# Designing a minibinder against a Furfurilactobacillus kinase

The target was hydroxymethylpyrimidine/phosphomethylpyrimidine kinase from Furfurilactobacillus, and the binder had 66 residues.

Target sequence: MGNRYLQADLNTFSVKRVYGVTVLTSIFSDGEMSSKDGIVLSATSVDRQFGSILNGLHISSCKVGYLPNLDLITAVEQACRNQSVGPVVLDPILFDETGSPILDDTAFSKYVTDLIPLANVITPTIEEAEKIVGFEITSDDDVIHAANELRGIGVQNVLIKGSNEHQGRDNIRDYVLLEDGDDFWLTDKHAPFPQPSGKDDALSACITAELANGQKTENAIRTAKEFITDATRNVLQVGDSIESINFWS

Starting binder sequence: GKRYSVRSFAMFFINDDGDAMIVTFDFTIDADDDNDEDIADEVTDEAIAQIRQAIEDFRRFRRRRR

Folding the sequences together gives this model.
């Protein structure tokens, strides 16, 4: 699968017809996806990459994804505060492939206190929302409560992504709480099982691309969800060996 | 040299009149060093070179379209 993290983001950009430029945080050998096995770039490296991008381009929107430590969280927080980066979509990648937390307690505290409030949209999974709000989510009412807690932290708009584990195979639904208090569910009837790799990365990237194209937040979220839902169904319809999202449907 | 996959934390999007230039990043670093610090330095330099090339390509694309 080539659709995880950066590849899924870049595929989304080509389909949504936006120009995307990335700042790299880590590298790893092919087949190694554990935080233990990667080489994490320094805050100085990240600052140099930011400087090169922001000196050369006017930025219309920004997605923040993988941040493996306190130094990089701090670098990104400062860049977003001090530069015009447009709307920020925060994809809170908080667990590695084994389900273990990526951030230590100090880094996680800074993430919640200083980074989350900078976001125009946060897109946690249910498990990530549980980590941030500090209680288990076992019902739709718990999802709604968690979204309100996230708003209380300071983020403007919340998208909590549903999962097969919480909602069953055929009725995954995402909860959206907007900054003006409007809320709604986005239901994906007949969602594939298992979910294709890269779906979550592609969703947040697509929201970010729609914001870059001037869409208002509610429409950016709705359009992105429709796009990802359609792309996910096309993967299932193409054949038995294809597990990646089809970005060129 | 050793091939690496990459992970990012920030992506910046640029709207150019509703049209976009498709940029495919094939980010592979062929490093002969076994030292993580040297590999990270080479990755940083290569990332910056690719960023600068992407900016120049974007500017050329916009000029040709106008």
């Amino acid at each position: 699968m080539g659709n995880r993290y950066l590849q899924a983001d870049l595929n989304t950009f080509s389909v949504k017809r936006v120009y995307g430029v990335t700042v790299l945080t880590s590298i790893f050998s092919d087949g190694e996806m554990s935080s233990k096995d990667g080489i994490v770039l320094s805050a100085t490296s990240v600052d140099r990459q930011f400087g090169s991008i922001l000196n050369g381009l006017h930025i219309s929107s920004c997605k923040v994804g993988y941040l493996p430590n306190l130094d990089l969280i701090t670098a990104v927080e400062q860049a977003c505060r001090n530069q015009s980066v447009g709307p920020v979509v925060l994809d809170p990648i908080l667990f590695d492939e084994t389900g273990s937390p990526i951030l230590d307690d100090t880094a996680f505290s800074k993430y919640v206190t200083d980074l989350i409030p900078l976001a125009n949209v946060i897109t946690p999974t249910i498990e990530e929302a549980e980590k941030i709000v500090g209680f288990e989510i076992t019902s739709d009412d718990d999802v709604i409560h968690a979204a309100n807690e996230l708003r209380g932290i300071g983020v403007q708009n919340v998208l909590i992504k549903g999962s097969n584990e919480h909602q069953g195979r055929d009725n995954i639904r995402d909860y959206v709480l907007l900054e003006d208090g409007d809320d709604f569910w986005l239901t994906d009837k007949h969602a594939p099982f298992p979910q294709p790799s890269g779906k979550d990365d592609a969703l947040s990237a697509c929201i970010t691309a729609e914001l870059a194209n001037g869409q208002k937040t509610e429409n950016a979220i709705r359009t992105a969800k429709e796009f990802i839902t359609d792309a996910t169904r096309n993967v299932l319809q193409v054949g038995d060996s294809i597990e990646s999202i089809n970005f060129w449907s | 040299g050793k091939r690496y996959s990459v992970r990012s934390f920030a992506m910046f999007f640029i709207n150019d009149d509703g049209d976009a230039m498709i940029v495919t990043f094939d980010f592979t670093i062929d490093a002969d060093d076994d030292n993580d610090e040297d590999i990270a330095d080479e990755v940083t330099d290569e990332a910056i070179a690719q960023i600068r090339q992407a900016i120049e390509d974007f500017r050329r694309f916009r000029r040709r379209r106008r």

The site centered on the target's Tyr19–Val23 and Ser60–Val64 strands, with neighboring loops and helices. The binder met it with a short first strand, a central strand, connecting loops and a helix. All structures and binding effects described here were predicted rather than measured. Each step edited the parent sequence, meaning the best binder up to that point.

## The central strand and its flanking segments

The first step, Ala10Ser with Asn15Thr, left predicted binding about as it was, and the parent sequence stood. Ser10 lost alanine's backbone hydrogen bonds to target Thr22 and Val23, and Thr15 lost asparagine's bonds to target Ser60 and Ala212. A new salt bridge from binder Asp19 to target Arg17 may have compensated.

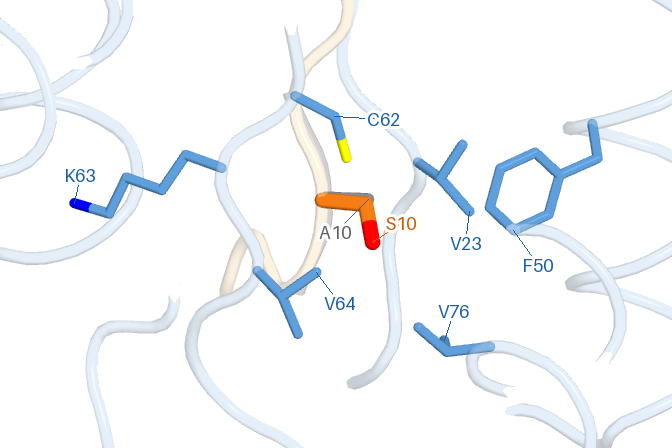
Ala10Ser near target Val23, Cys62 and Lys63, with the old side chain gray, the new one orange and target residues blue. The close-ups each come from a single predicted structure, whose polar contacts are dashed; the text counts only contacts that most of the models share.

Asp19Ser with Arg52Pro lowered predicted affinity and was discarded. Position 19 only grazed target Arg17 before and after, while position 52 lost its marginal contact with target Ser52. Proline lacks the amide hydrogen a helix needs, so it may have disturbed the binder's own structure.

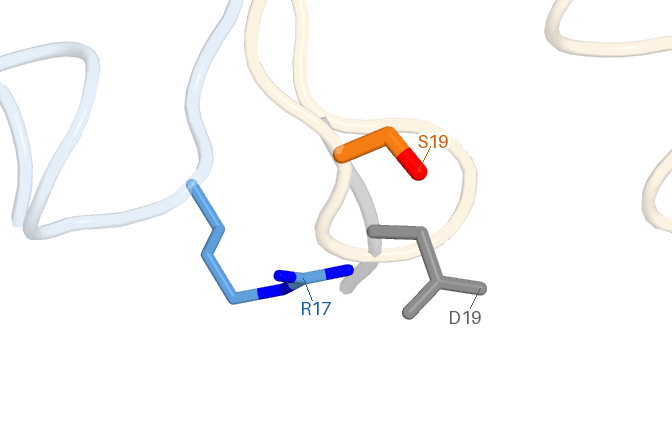
Asp19Ser beside target Arg17.

With Phe12Tyr and Phe25Tyr, the binder was expected to bind about as tightly, and neither edit was kept. Phe12 had filled a hydrophobic pocket including target Phe50, Ile53, Ile59 and Cys62. Tyr12 lay instead against target Gly20 and Thr208, perhaps because its hydroxyl suited that pocket poorly. Tyr25, previously a peripheral phenylalanine, hydrogen-bonded to the target's Thr22 backbone.

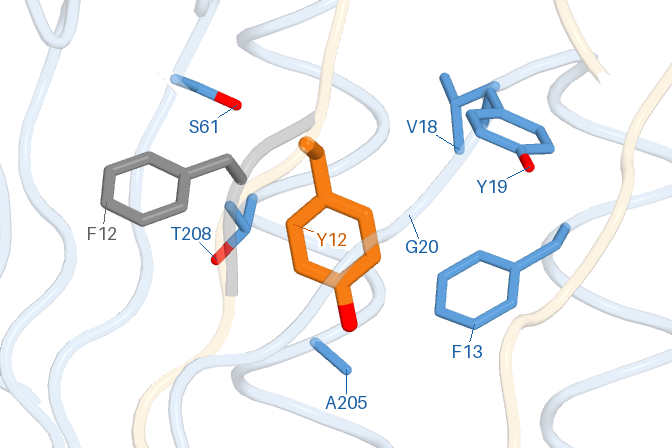
Phe12Tyr with target Gly20, Ser61 and Thr208.

The modeled complex suggested that Arg3Thr with Val6Met made little difference to binding, so the parent sequence remained. Position 3 stayed at the fringe of the site. Met6 retained valine's contacts with target Leu6 and Leu24 and also reached Ile27.

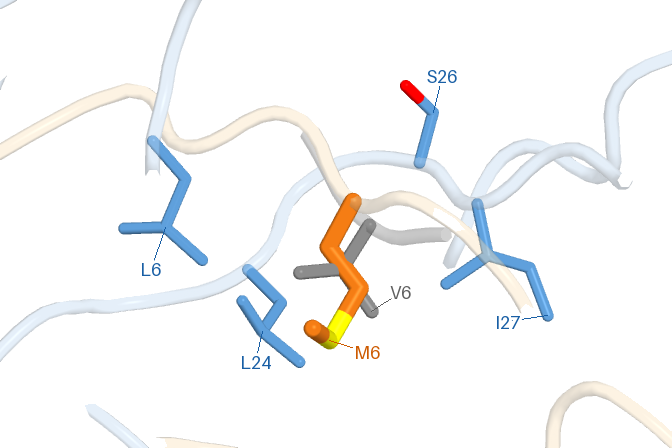
Val6Met among target Leu6, Leu24 and Ile27.

Phe9Val, Ile22Phe, Thr44Val and Ile51Leu together impaired predicted binding and were dropped. The smaller Val9 no longer reached target Val46 or Phe50, Val44 could not reproduce threonine's hydrogen bond to target Ser45, and Leu51 lost target Gln49 and Ser52. Phe22 still touched target Ser14. Any of the losses could have contributed.

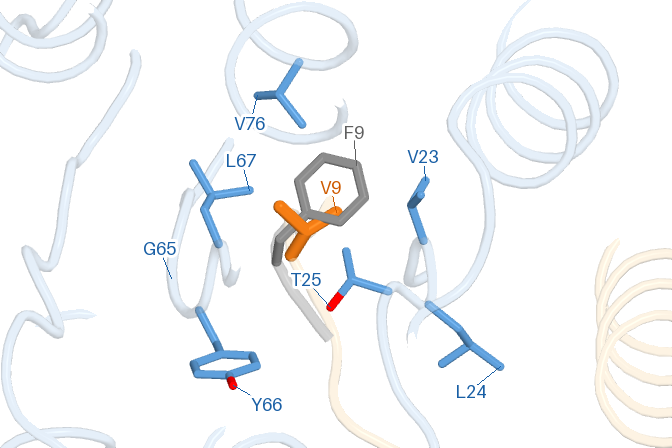
Phe9Val near target Val23, Thr25, Leu67 and Val76.

## The loop, the central strand and the adjoining helix

Once Ala20Gly and Val23Ala were introduced, the binder was predicted to bind more tightly, and it became the parent sequence. Packing against target Arg17, Val18 and Tyr19 gave way to backbone hydrogen bonds, from Gly20 to target Val18 and from Ala23 to target Gly20. Smaller side chains plausibly let the backbones approach each other.

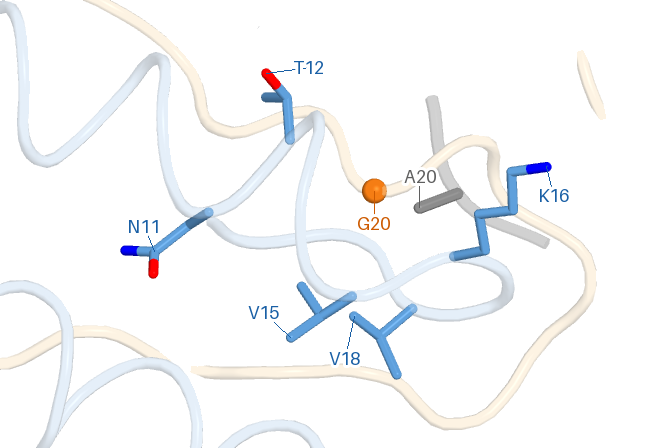
Ala20Gly near target Lys16 and Val18, with the old binder laid onto the new pose.

Phe13Tyr with Ile55Tyr reduced predicted binding and was not retained. Tyr13 kept its backbone bonds to target Ser60 and Ser61 but lost packing on Gly20 and Ala205. Tyr55 touched target Gly56 and Leu57 as isoleucine had, yet binder Arg59 lost its bond to that glycine. The added bulk may have fitted poorly at either position.

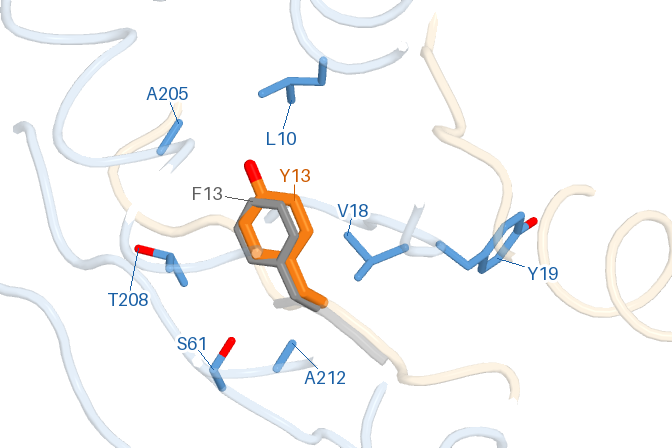
Phe13Tyr among target Val18, Ser61 and Thr208.

The next step combined Phe13Leu, Asn15Ala, Met21Glu and Ala40Leu, raised predicted affinity and supplied a new parent sequence. The pose shifted, and the central strand apparently slid by one residue. Leu13 left the surface around target Thr208 for the Phe50 pocket, originally occupied by binder Phe12. Ala15 exchanged bonds to target Ser60 and Ala212 for backbone pairing with Tyr19. Glu21 still packed on target Tyr19, and Leu40 rested against target Ile39 and Leu41, which alanine had scarcely reached. No single edit could be credited.

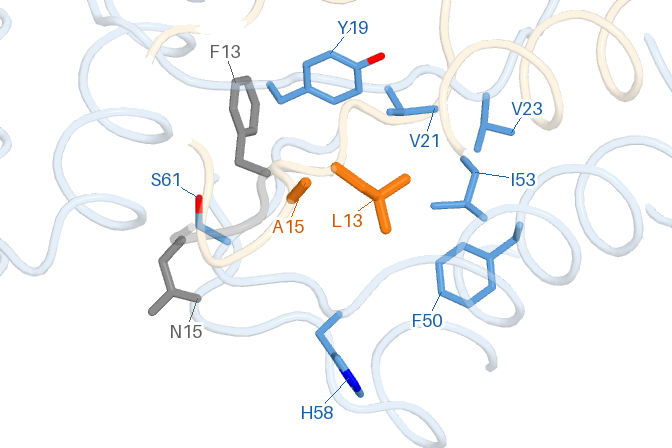
Phe13Leu and Asn15Ala with target Tyr19, Val21, Phe50 and Ile53, the old binder laid onto the new pose.

With Leu13Phe, Gly20Pro, Ile22Phe and Asp45Glu, the binder was expected to bind far less tightly, and the set was rejected. Phe13 left the pocket for target Gly20 as the pose shifted, suggesting a return toward the earlier strand alignment. Pro20 packed on target Arg17, while positions 22 and 45 preserved their respective contacts with target Ser14 and Arg48.

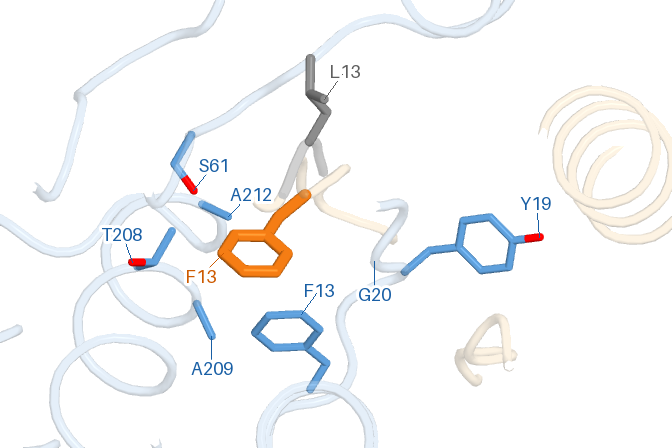
Leu13Phe near target Gly20, Ser61 and Thr208, with the old binder laid onto the new pose.

The model indicated that Ser8Pro with Leu40Val loosened binding, leaving the parent sequence in place. Ser8 had hydrogen-bonded to target Thr25 and Ser26. Proline, with neither a hydroxyl nor an amide hydrogen, packed on target Leu6 and Thr22 instead. The shorter Val40 lost target Ile39.

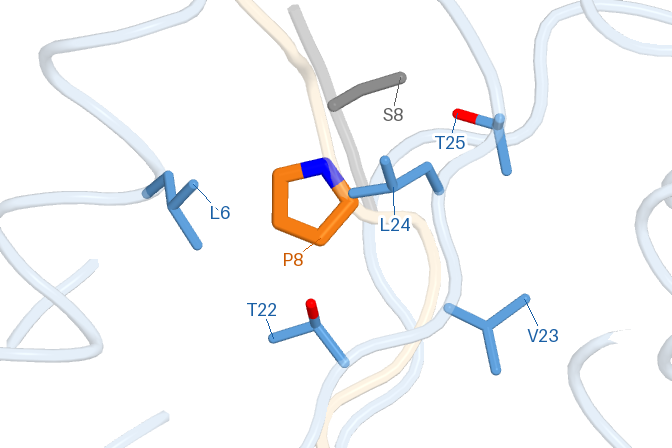
Ser8Pro near target Leu6, Thr22 and Thr25, with the old binder laid onto the new pose.

## The helix and the amino-terminal strands

Ile55Lys with Phe58Leu severely impaired predicted binding and was set aside. Lys55 gained hydrogen bonds to the target backbone at Ser52 and Asn55 but stopped packing on Gly56, and Leu58 lost target Leu57. The new polar contacts apparently could not replace the nonpolar cover over this patch.

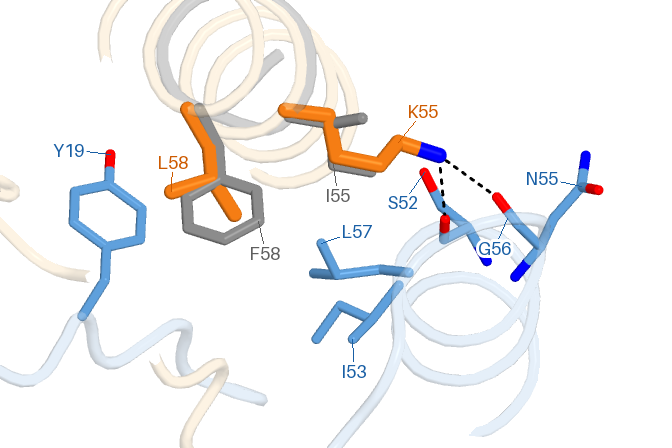
Ile55Lys and Phe58Leu around target Tyr19, Ser52, Asn55 and Leu57.

Once Arg3His, Tyr4Phe, Phe25Leu and Ala in place of Leu40 (Leu40Ala) were introduced, the binder was predicted to be much weaker, and none was kept. His3 lost backbone pairing with target Asp30, Phe4 lost target Phe28, and Leu25 lost target Val21. Ala40 scarcely reached target Ile39 and Leu41, so the interface thinned at every edited position.

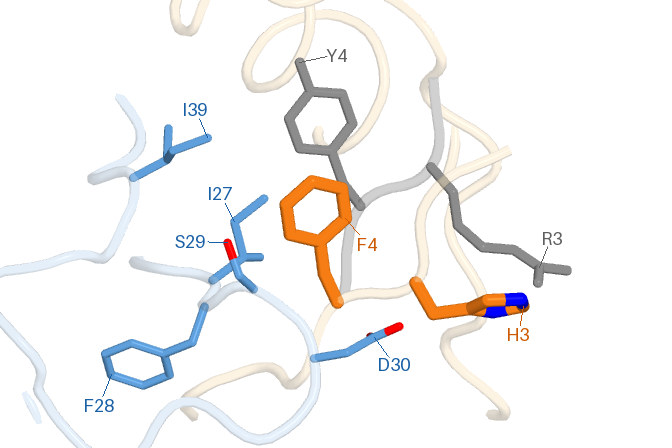
Tyr4Phe and Arg3His beside target Ile27, Phe28, Ser29 and Asp30.

Phe9Leu with Ile14Ala sharply reduced predicted binding and was discarded. The pose shifted, with Leu9 moving from target Leu6, Thr22 and Leu24 toward Val46, Leu67 and Val76. Ala14 gave up isoleucine's packing on target Phe13, Val18 and Ala212 and paired with Tyr19. Both positions thus resumed their starting locations, suggesting that the strand had slipped back.

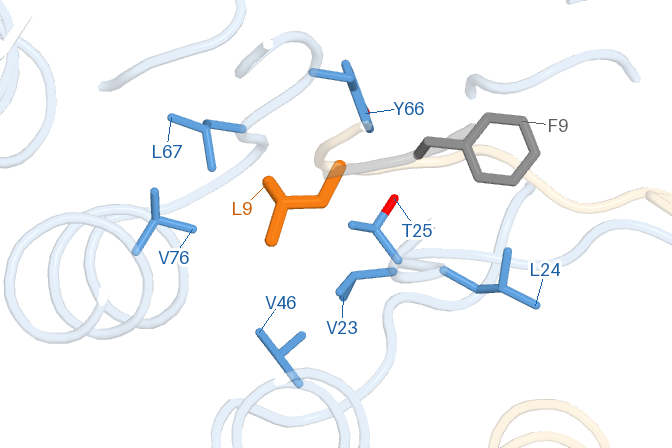
Phe9Leu near target Val23, Val46, Leu67 and Val76.

Predicted affinity fell steeply with Ala47His and Ile48Tyr, and the parent sequence stood. His47 added hydrogen bonds to target Thr22 and Gln49, while Tyr48 kept target Arg48 but exchanged Gln49 for Ser52. The larger rings may have crowded a closely fitting helix face.

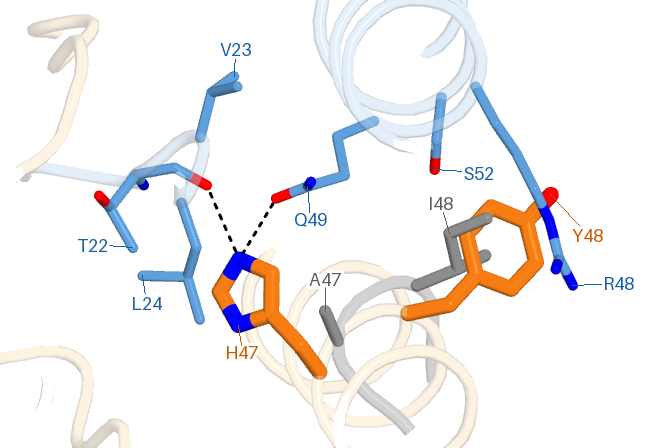
Ala47His and Ile48Tyr with target Thr22, Arg48, Gln49 and Ser52.

With Ser5Arg and Ser8Pro, the binder was expected to bind much less tightly, and the pair was dropped. Arg5 kept its backbone pairing with target Phe28 and added a salt bridge to Asp30. Pro8 again forfeited serine's bonds to target Thr25 and Ser26, this time touching Tyr5. Proline was a likely liability, although it was never tested alone.

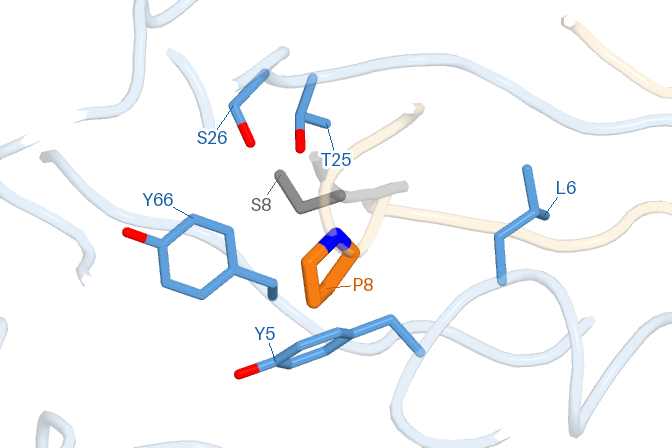
Ser8Pro near target Tyr5, Thr25 and Ser26.

The modeled complex suggested that Ile48His with Ile55Val greatly loosened binding, so neither was adopted. His48 lost target Gln49, whereas Val55 still touched target Gly56 and Leu57. Binder Arg7 also lost contacts, but these changes did not readily explain so large a decline.

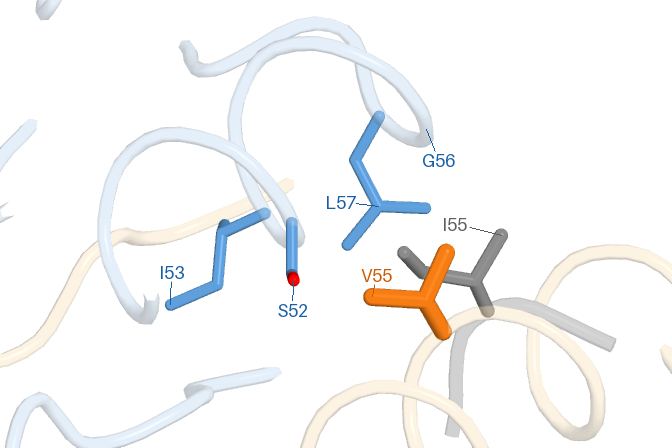
Ile55Val beside target Gly56 and Leu57.

Ala10Asp with Met11Ile enhanced predicted binding and was carried forward. Asp10 gave up target Val23, kept backbone pairing with Gly65, hydrogen-bonded to Thr25 and packed on Tyr66. Ile11 relinquished methionine's reach to target Phe50, Cys62 and Val76, packing on Val23 and Thr25 and bonding through its backbone to Thr22. Its branched side chain may have favored the strand conformation, and binder Asp16 gained a hydrogen bond to target Ser60.

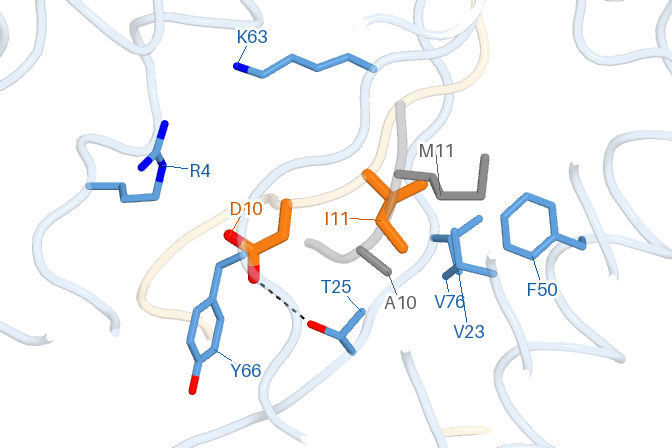
Met11Ile and Ala10Asp with target Val23, Thr25, Phe50 and Tyr66.

## What the target wants from a binder

The best design combined Ala10Asp, Met11Ile, Phe13Leu, Asn15Ala, Ala20Gly, Met21Glu, Val23Ala and Ala40Leu. Its predicted binding was far better than that of the starting binder, and its interface was modeled with confidence.

Final binder sequence: GKRYSVRSFDIFLIADDGDGEIATFDFTIDADDDNDEDILDEVTDEAIAQIRQAIEDFRRFRRRRR

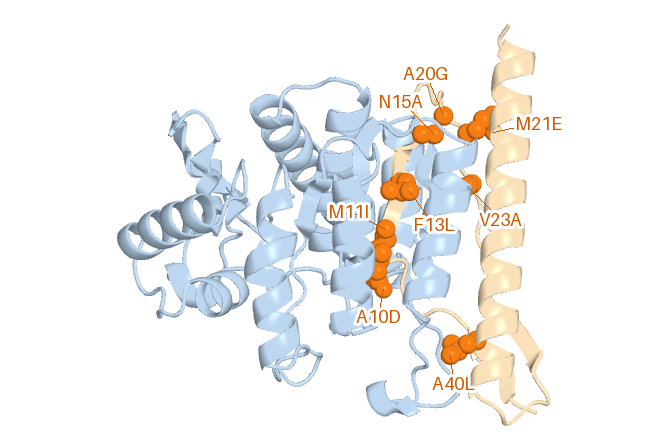
The whole final complex, with the target pale blue, the binder pale orange and side chains that differ from the start as orange spheres.

The predictions favored a central binder strand, positions 10–15, whose backbone paired with both target strands. Its preferred side chains were aspartate at 10 beside target Thr25, isoleucine at 11 against Val23, leucine at 13 in the Phe50 pocket, and isoleucine at 14 against Phe13 and Val18. Small residues suited binder positions 15, 20 and 23, while Phe9 covered target Leu6 and Leu10. At the edge, binder positions 3–5 paired with target Phe28 and Asp30.

On the binder helix, the predictions favored leucine at 40 against target Ile39 and Leu41, a small residue at 47, isoleucine at 48, 51 and 55, and phenylalanine at 58 over target Tyr19 and Leu57. Binder Thr44 and Asp45 supplied polar partners for target Ser45 and Arg48.

Because edits came in groups, these preferences remained inferences. The predictions argued against proline at binder position 8 or within the helix, large rings at 47 and 48, smaller side chains at 9, 14 and 40, and extra hydrogen bonds gained at the expense of nonpolar packing.